The target is an acetyltransferase from Actinomycetes, and the binder is a nanobody that meets it at a patch of strands and loops.

Target sequence: MHALDPSALSHESVTFFTAREDGALLGCGALKEIDAQQGEIKSMRTISAARGRGVAALVLTRIVDVARQRRYERLCLETGTEHFFAPARRLYSRNGFTECEPFGDYLPDPNSVFMSRVLNAEG

Starting nanobody: DVQLVESGGGLVQAGGSLRLSCAASGFTFSFYVMYWGRQAPGKGREWVSGINARGTKTAYASSVKGRFTISRDNAKNTLYLQMNNLKPEDTALYYCVKLKSGPRGYDLLNDKYAYWGQGTQVTVSS

The predicted pose of the binder on its target:
């Protein structure tokens, strides 16, 4: 797997990311700006055939790098509460994300888990 | 330290209006959902209103809906409550409220999970 480049349509403060191997798409994600201090991770997906190969972690690492370059104080995300979403929650937890209050335009929702990671200024 | 300092309370006739303010410090105000709560004499604490971090969505207790308006100014780290058509039953100590981190459950009324300020007194006379 190669390091991911943002395939940005820099439109409405959203940056898209892909993971590819020999030209084949394995996964994707997006970074949306909430405000000058915060980014939101969105649209994280990995194709079935590429699961278990660290694709999502690679995309997430690239998103974190770009968020640091933009000097965001934290990264945030919304995911589901059901067992189906447990692997996603574990991925984020392993990568320094913890549960948080709803951010941006969200309100509390029993079907949603909100997570965030504080980004260090050093780096 | 989280600090929440309410102001704008006072004595007002029924049917009157007041605007409460809450100056917030010790945390990045724009990151968090904020709430107003109140406690009438001899009663337990009561949730009044909430507003999301960006200020684009609000919620109200049924007893105040249509009369109270929550708002925020993230540039000034300030939360507001506009209270119109006040009634004697609105007499209470009003509090600005922030949940502590780890927001599973929405128990604003439990000090273990929420910061409450010192409060500002609103007294509505008939």

The site includes the target's Gln37, Gln38, Glu73 and Arg74, and its loop from Glu101 to Pro108. Numbering is sequential along each chain, not by an antibody scheme. Every mutation is made in the best nanobody so far, called the template. All structures and outcomes here are computed, not measured, so real binding may differ.

## Position 31

Does mutating phenylalanine 31 to tryptophan in CDR1 improve predicted binding over the starting design?

Result: Yes, predicted binding improves, and this variant becomes the template. Trp31 keeps the backbone hydrogen bond to target Arg74 and rests against target Gln38, Glu73 and Arg74, though no longer Gln37. The larger ring may cover these long side chains better.

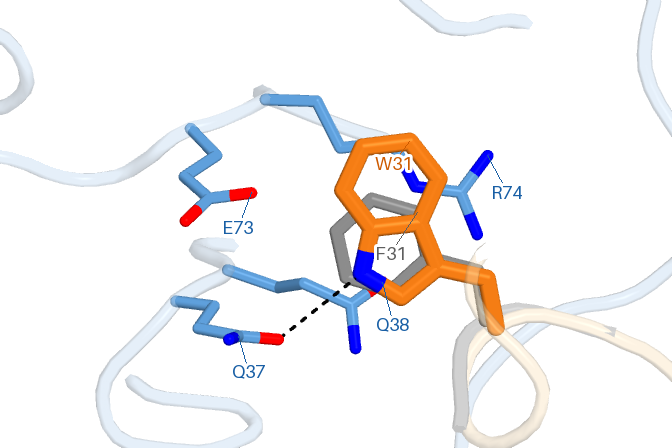
Phenylalanine 31 (gray, old) to tryptophan (orange, new), with target Gln37, Gln38, Glu73 and Arg74 (blue). Throughout, dashed lines are the polar contacts of just the one model drawn; the text goes by what most predictions agree on, which may be fewer bonds.

## Positions 35 and 53

Should tyrosine 35 to valine in CDR1, with alanine 53 to leucine in CDR2, count as a predicted gain?

Result: No, modelled binding falls sharply, and the variant cannot be placed reliably. In the template, Tyr35 only grazes target Pro108, while Ala53 sits against target Phe103 and Gly104, sharing a backbone hydrogen bond with the latter. Leucine may be too bulky there, though either mutation could be responsible.

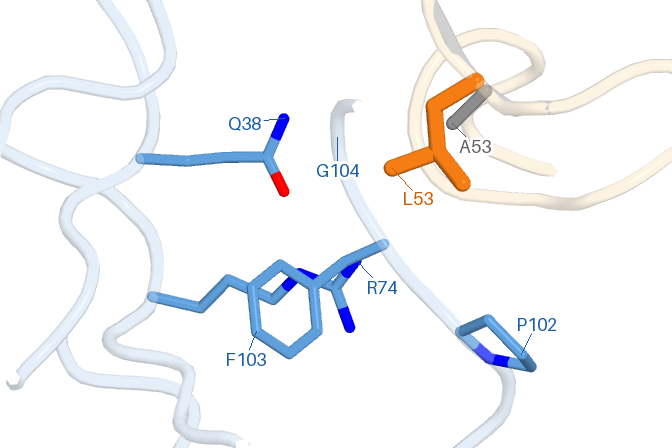
Alanine 53 to leucine, overlaid on the template's pose, with target Pro102, Phe103 and Gly104.

## Positions 54 and 102

Would arginine 54 to proline in CDR2, with glycine 102 to serine in CDR3, be expected to bind less well than the template?

Result: Yes, far less well in the prediction, which finds no convincing arrangement. Arg54 has a salt bridge to target Asp105 and a backbone hydrogen bond with target Gly104, while Gly102 brushes target Glu99 and Cys100. Proline, rigid and lacking an amide hydrogen, may disrupt that backbone pairing.

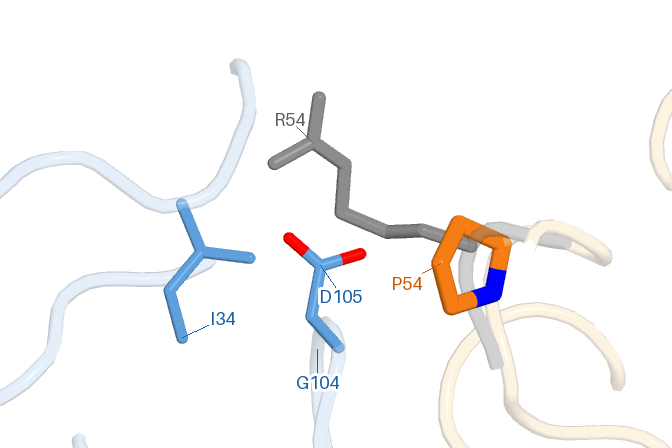
Arginine 54 to proline, with target Ile34, Gly104 and Asp105.

## Positions 100 and 106

True or false: lysine 100 to tyrosine and tyrosine 106 to isoleucine, both in CDR3, cost predicted binding.

Result: True, the predicted loss is large, and the binding geometry is uncertain. The template's Lys100 and Tyr106 only skim target Glu101 and Cys100, respectively, so the contacts do not explain the drop.

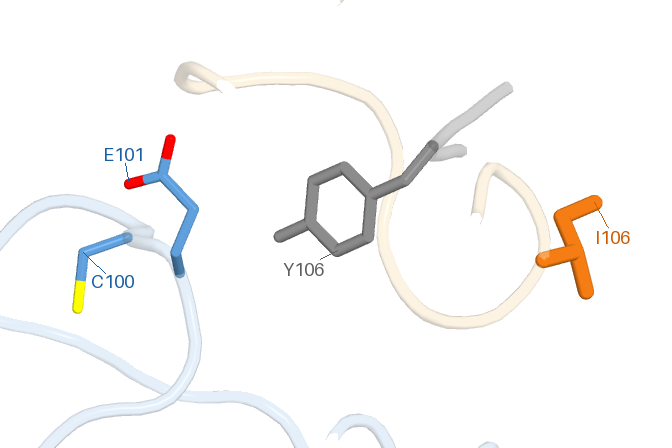
Tyrosine 106 to isoleucine, overlaid on the template's pose, with target Cys100 and Glu101.

## Positions 101 and 104

Does serine 101 to asparagine, with arginine 104 to tyrosine, both in CDR3, improve modelled binding?

Result: No, modelled binding declines. Asn101 loses serine's backbone hydrogen bond to target Glu101. Tyr104 lies against target Glu101 and Pro102 but gives up arginine's salt bridge to target Glu99. The new packing apparently does not repay the lost polar contacts.

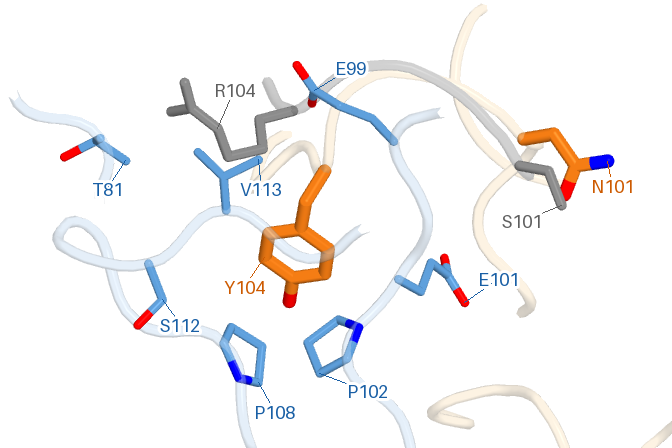
Arginine 104 to tyrosine and serine 101 to asparagine, with target Glu99, Glu101 and Pro102.

## Positions 53 and 99

Is alanine 53 to valine in CDR2, with leucine 99 to methionine in CDR3, a predicted gain-of-binding variant?

Result: No, it loses much of its predicted binding and has no dependable pose. Leu99 has only a glancing contact with target Glu101, whereas Ala53 fits closely against target Phe103 and Gly104. Branched valine may crowd that spot, although its effect is not isolated.

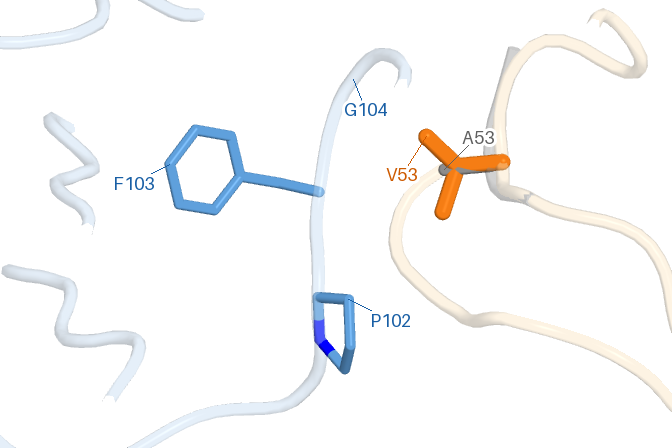
Alanine 53 to valine, with target Pro102, Phe103 and Gly104.

## Positions 54 and 102 again

Would arginine 54 to lysine, with glycine 102 to phenylalanine, be expected to weaken binding?

Result: Yes, computed binding is weaker. Lys54 keeps the backbone pairing with target Gly104 and adds a hydrogen bond to the backbone of target Ile34, while Phe102 leans on target Cys100 and Glu101. Salt bridges disappear between binder position 54 and target Asp105, and between binder Lys98 and target Glu101. Together these losses may outweigh the additions.

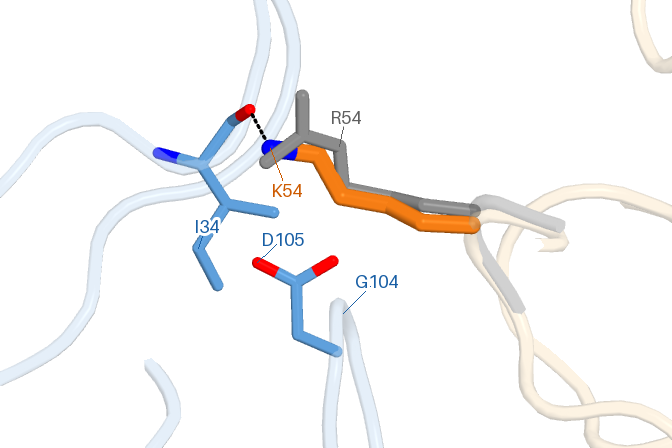
Arginine 54 to lysine, with target Ile34, Gly104 and Asp105.

## Positions 101 and 104 again

True or false: serine 101 to threonine, with arginine 104 to tryptophan, reduces predicted binding.

Result: True, predicted binding drops. Thr101 merely grazes target Glu99, without serine's backbone hydrogen bond to target Glu101. Uncharged Trp104 cannot form the salt bridge to target Glu99 and finds no lasting partner. Either loss could matter.

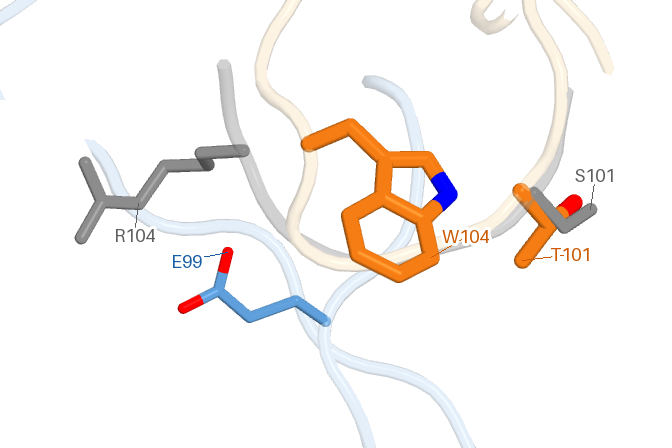
Arginine 104 to tryptophan and serine 101 to threonine, with the template overlaid on the new pose near target Glu99.

## Positions 33 and 53

Compared with the template, does valine 33 to tryptophan in CDR1, with alanine 53 to glycine, improve predicted binding?

Result: No, predicted binding declines steeply, and no trustworthy pose emerges. Tryptophan may not fit where Val33 meets target Pro102. Glycine removes the methyl group beside target Phe103 and Gly104 and may loosen the binder's loop.

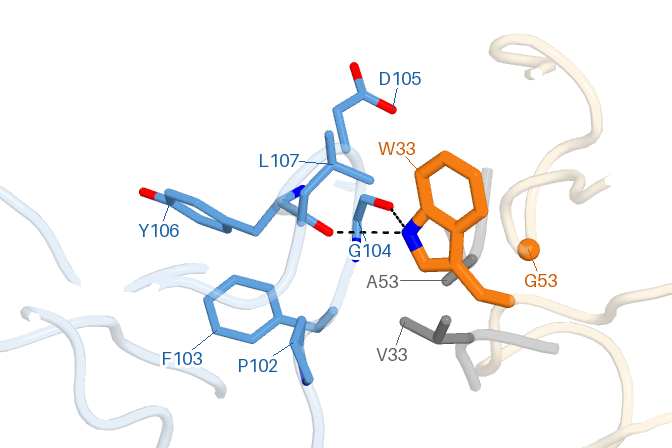
Valine 33 to tryptophan and alanine 53 to glycine, with target Pro102, Phe103 and Gly104.

## Positions 52 and 105

Should asparagine 52 to serine in CDR2, with glycine 105 to phenylalanine in CDR3, count as a modelled gain?

Result: Yes, it gains modelled binding, and both mutations join the template. Ser52 still touches target Asp105, but without asparagine's hydrogen bond to that backbone or its contact with target Leu107. Phe105 reaches target Pro108, where glycine has no stable contact. Binder Thr56 and Pro103 also gain packing against target Asp105 and Glu99, respectively. Aromatic rings pair well with proline, which may contribute, but neither mutation is tested alone.

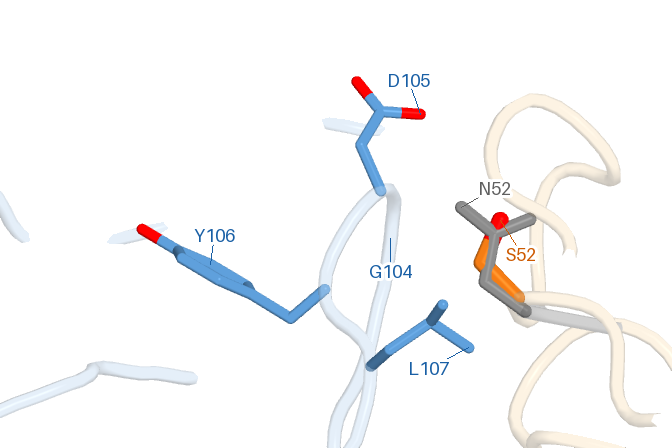
Asparagine 52 to serine, with target Gly104, Asp105, Tyr106 and Leu107.

## Position 106

Would tyrosine 106 to aspartate be expected to bind less well than the template?

Result: No, it is predicted to bind about as well, and the template stays. Binder Tyr106 rests on target Pro102 and Pro108, while Asp106 makes no persistent contact. That packing therefore seems dispensable.

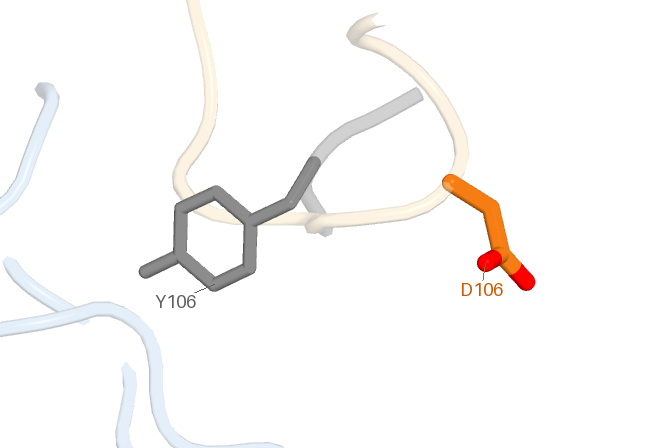
Tyrosine 106 to aspartate, with the template overlaid on the new pose and no target residue near enough to draw.

## Positions 32 and 101

True or false: tyrosine 32 to glutamate in CDR1, with serine 101 to aspartate, costs modelled binding.

Result: True, the modelled loss is large. Tyr32's packing and Ser101's backbone hydrogen bond, both with target Glu101, give way to negative charges close to that same glutamate. Repulsion is the likely cause. Binder Pro103 also leaves target Glu99.

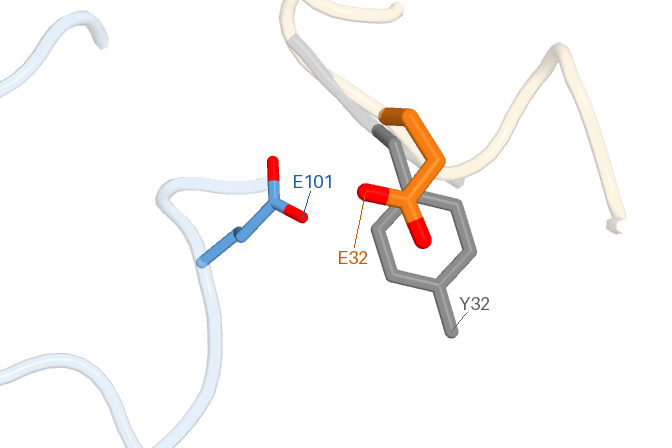
Tyrosine 32 to glutamate, with target Glu101.

## Positions 35 and 56

Does tyrosine 35 to glycine, with threonine 56 to lysine in CDR2, improve computed binding?

Result: No, computed binding falls greatly. Lys56 stays against target Asp105, hydrogen bonding through its backbone. Binder Ser52 and Lys57 gain contacts with that aspartate, and binder Arg104 gains a salt bridge to target Glu99. Tyr35's light touch on target Pro108 and Pro103's packing on target Glu99 vanish. These contacts explain the drop poorly, though glycine might destabilize the nanobody itself.

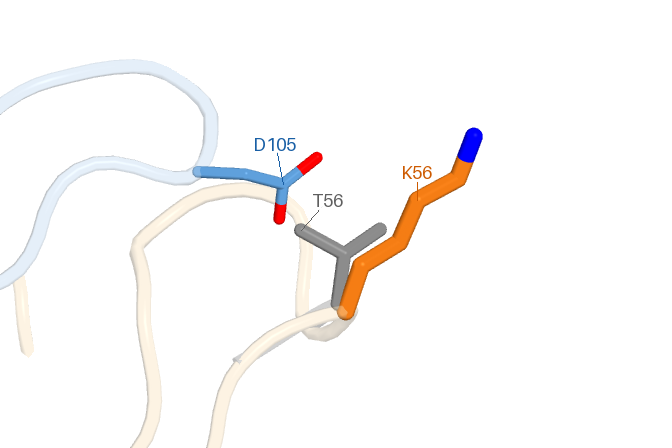
Threonine 56 to lysine, with target Asp105.

## Positions 30 and 102

Is serine 30 to asparagine in CDR1, with glycine 102 to aspartate, a predicted gain-of-binding variant?

Result: No, it loses heavily in predicted binding. Asn30 trades faint contacts with target Gln37 and Gln38 for a hydrogen bond to target Asp35, and neither residue at binder position 102 engages the target steadily. The contacts offer no clear cause, although aspartate may restrict CDR3 or suit this acidic surface poorly.

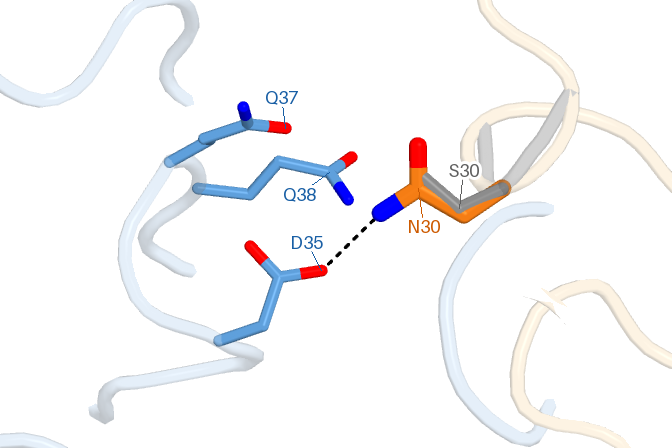
Serine 30 to asparagine, with target Asp35, Gln37 and Gln38.

## Position 54

Would arginine 54 to threonine be expected to weaken binding?

Result: No, predicted binding is on a par, and the template is unchanged. Thr54 keeps the backbone pairing with target Gly104, adds another hydrogen bond to that backbone, and replaces the salt bridge to target Asp105 with a hydrogen bond. Packing on target Ile34 goes, as does binder Pro103's on target Glu99. A positive charge seems unnecessary here.

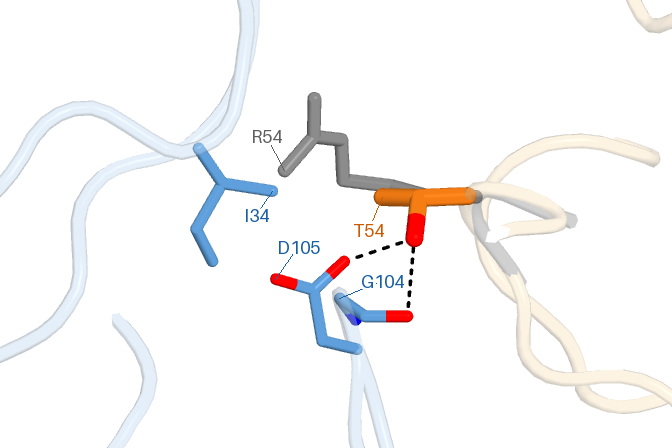
Arginine 54 to threonine, with target Ile34, Gly104 and Asp105.

## Positions 54 and 103

True or false: arginine 54 to leucine, with proline 103 to glycine in CDR3, costs predicted binding.

Result: False, it gains predicted binding and becomes the template. Leu54 gives up the salt bridge to target Asp105 but retains the packing on target Ile34 and Gly104 and the backbone pairing. Gly103 loses proline's contact with target Glu99. Leucine may suit the nonpolar isoleucine, or glycine may let CDR3 relax, and their shares cannot be separated.

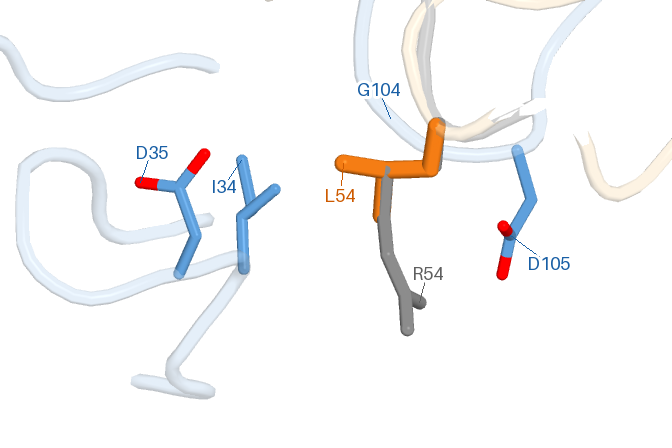
Arginine 54 to leucine, with target Ile34, Asp35, Gly104 and Asp105.

## Position 33

Does valine 33 to asparagine improve modelled binding over the template?

Result: No, modelled binding declines sharply, leaving the nanobody's placement unresolved. Val33 lies against the nonpolar ring of target Pro102. Asparagine is similar in size but polar, suggesting that this contact needs a hydrophobic side chain.

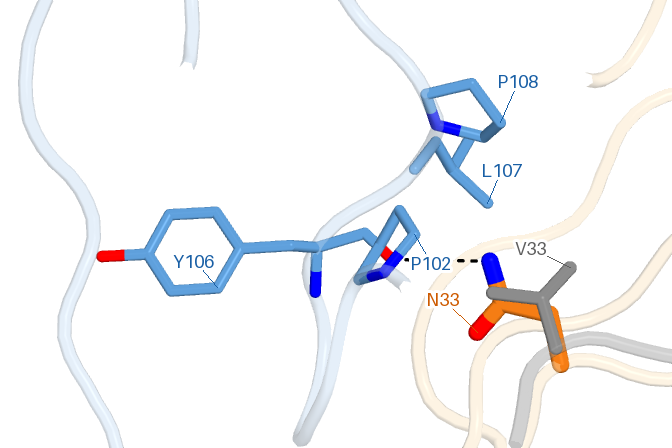
Valine 33 to asparagine, with target Pro102, Tyr106, Leu107 and Pro108.

## What does this target want from a binder?

The best design carries phenylalanine 31 to tryptophan, asparagine 52 to serine, arginine 54 to leucine, proline 103 to glycine and glycine 105 to phenylalanine. Its predicted binding is far better than the starting design's, with moderate confidence in the modelled interface.

Final nanobody: DVQLVESGGGLVQAGGSLRLSCAASGFTFSWYVMYWGRQAPGKGREWVSGISALGTKTAYASSVKGRFTISRDNAKNTLYLQMNNLKPEDTALYYCVKLKSGGRFYDLLNDKYAYWGQGTQVTVSS

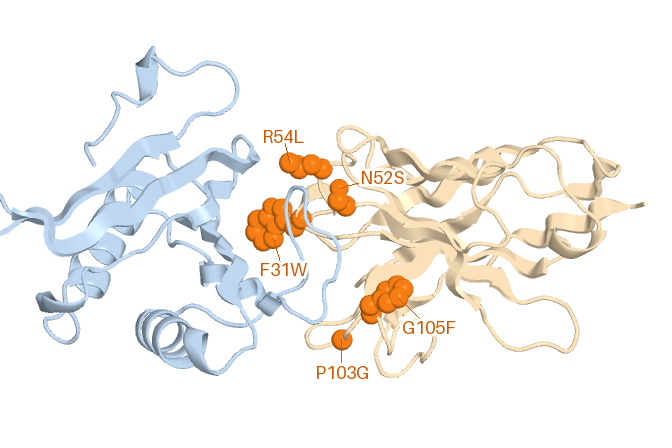
The final complex, with the target pale blue, the binder pale orange and the mutated side chains as orange spheres.

The predictions favor a binder that holds the target's loop from Glu101 to Pro108 and covers the neighboring strands. In CDR1, that means a large aromatic at 31 against target Gln38, Glu73 and Arg74, tyrosine at 32 beside target Glu101, and a compact hydrophobic residue at 33 on target Pro102.

In CDR2, they favor alanine at 53 and backbone pairing of 53 and 54 with target Gly104. Position 54 accepts arginine, threonine or leucine, the last doing best alongside glycine at 103. Binder Ser52, Thr56 and Lys57 cover target Asp105 and Leu107. In CDR3, an aromatic at 105, favored together with serine at 52, meets target Pro108, while the ring at binder 106 then appears optional.

The predictions disfavor asparagine at 33 and acidic residues near target Glu101. On the weaker evidence of paired mutations, they also discourage tryptophan at 33, proline at 54, and replacing the binder's Tyr35, Ala53, Ser101, Gly102 or Arg104.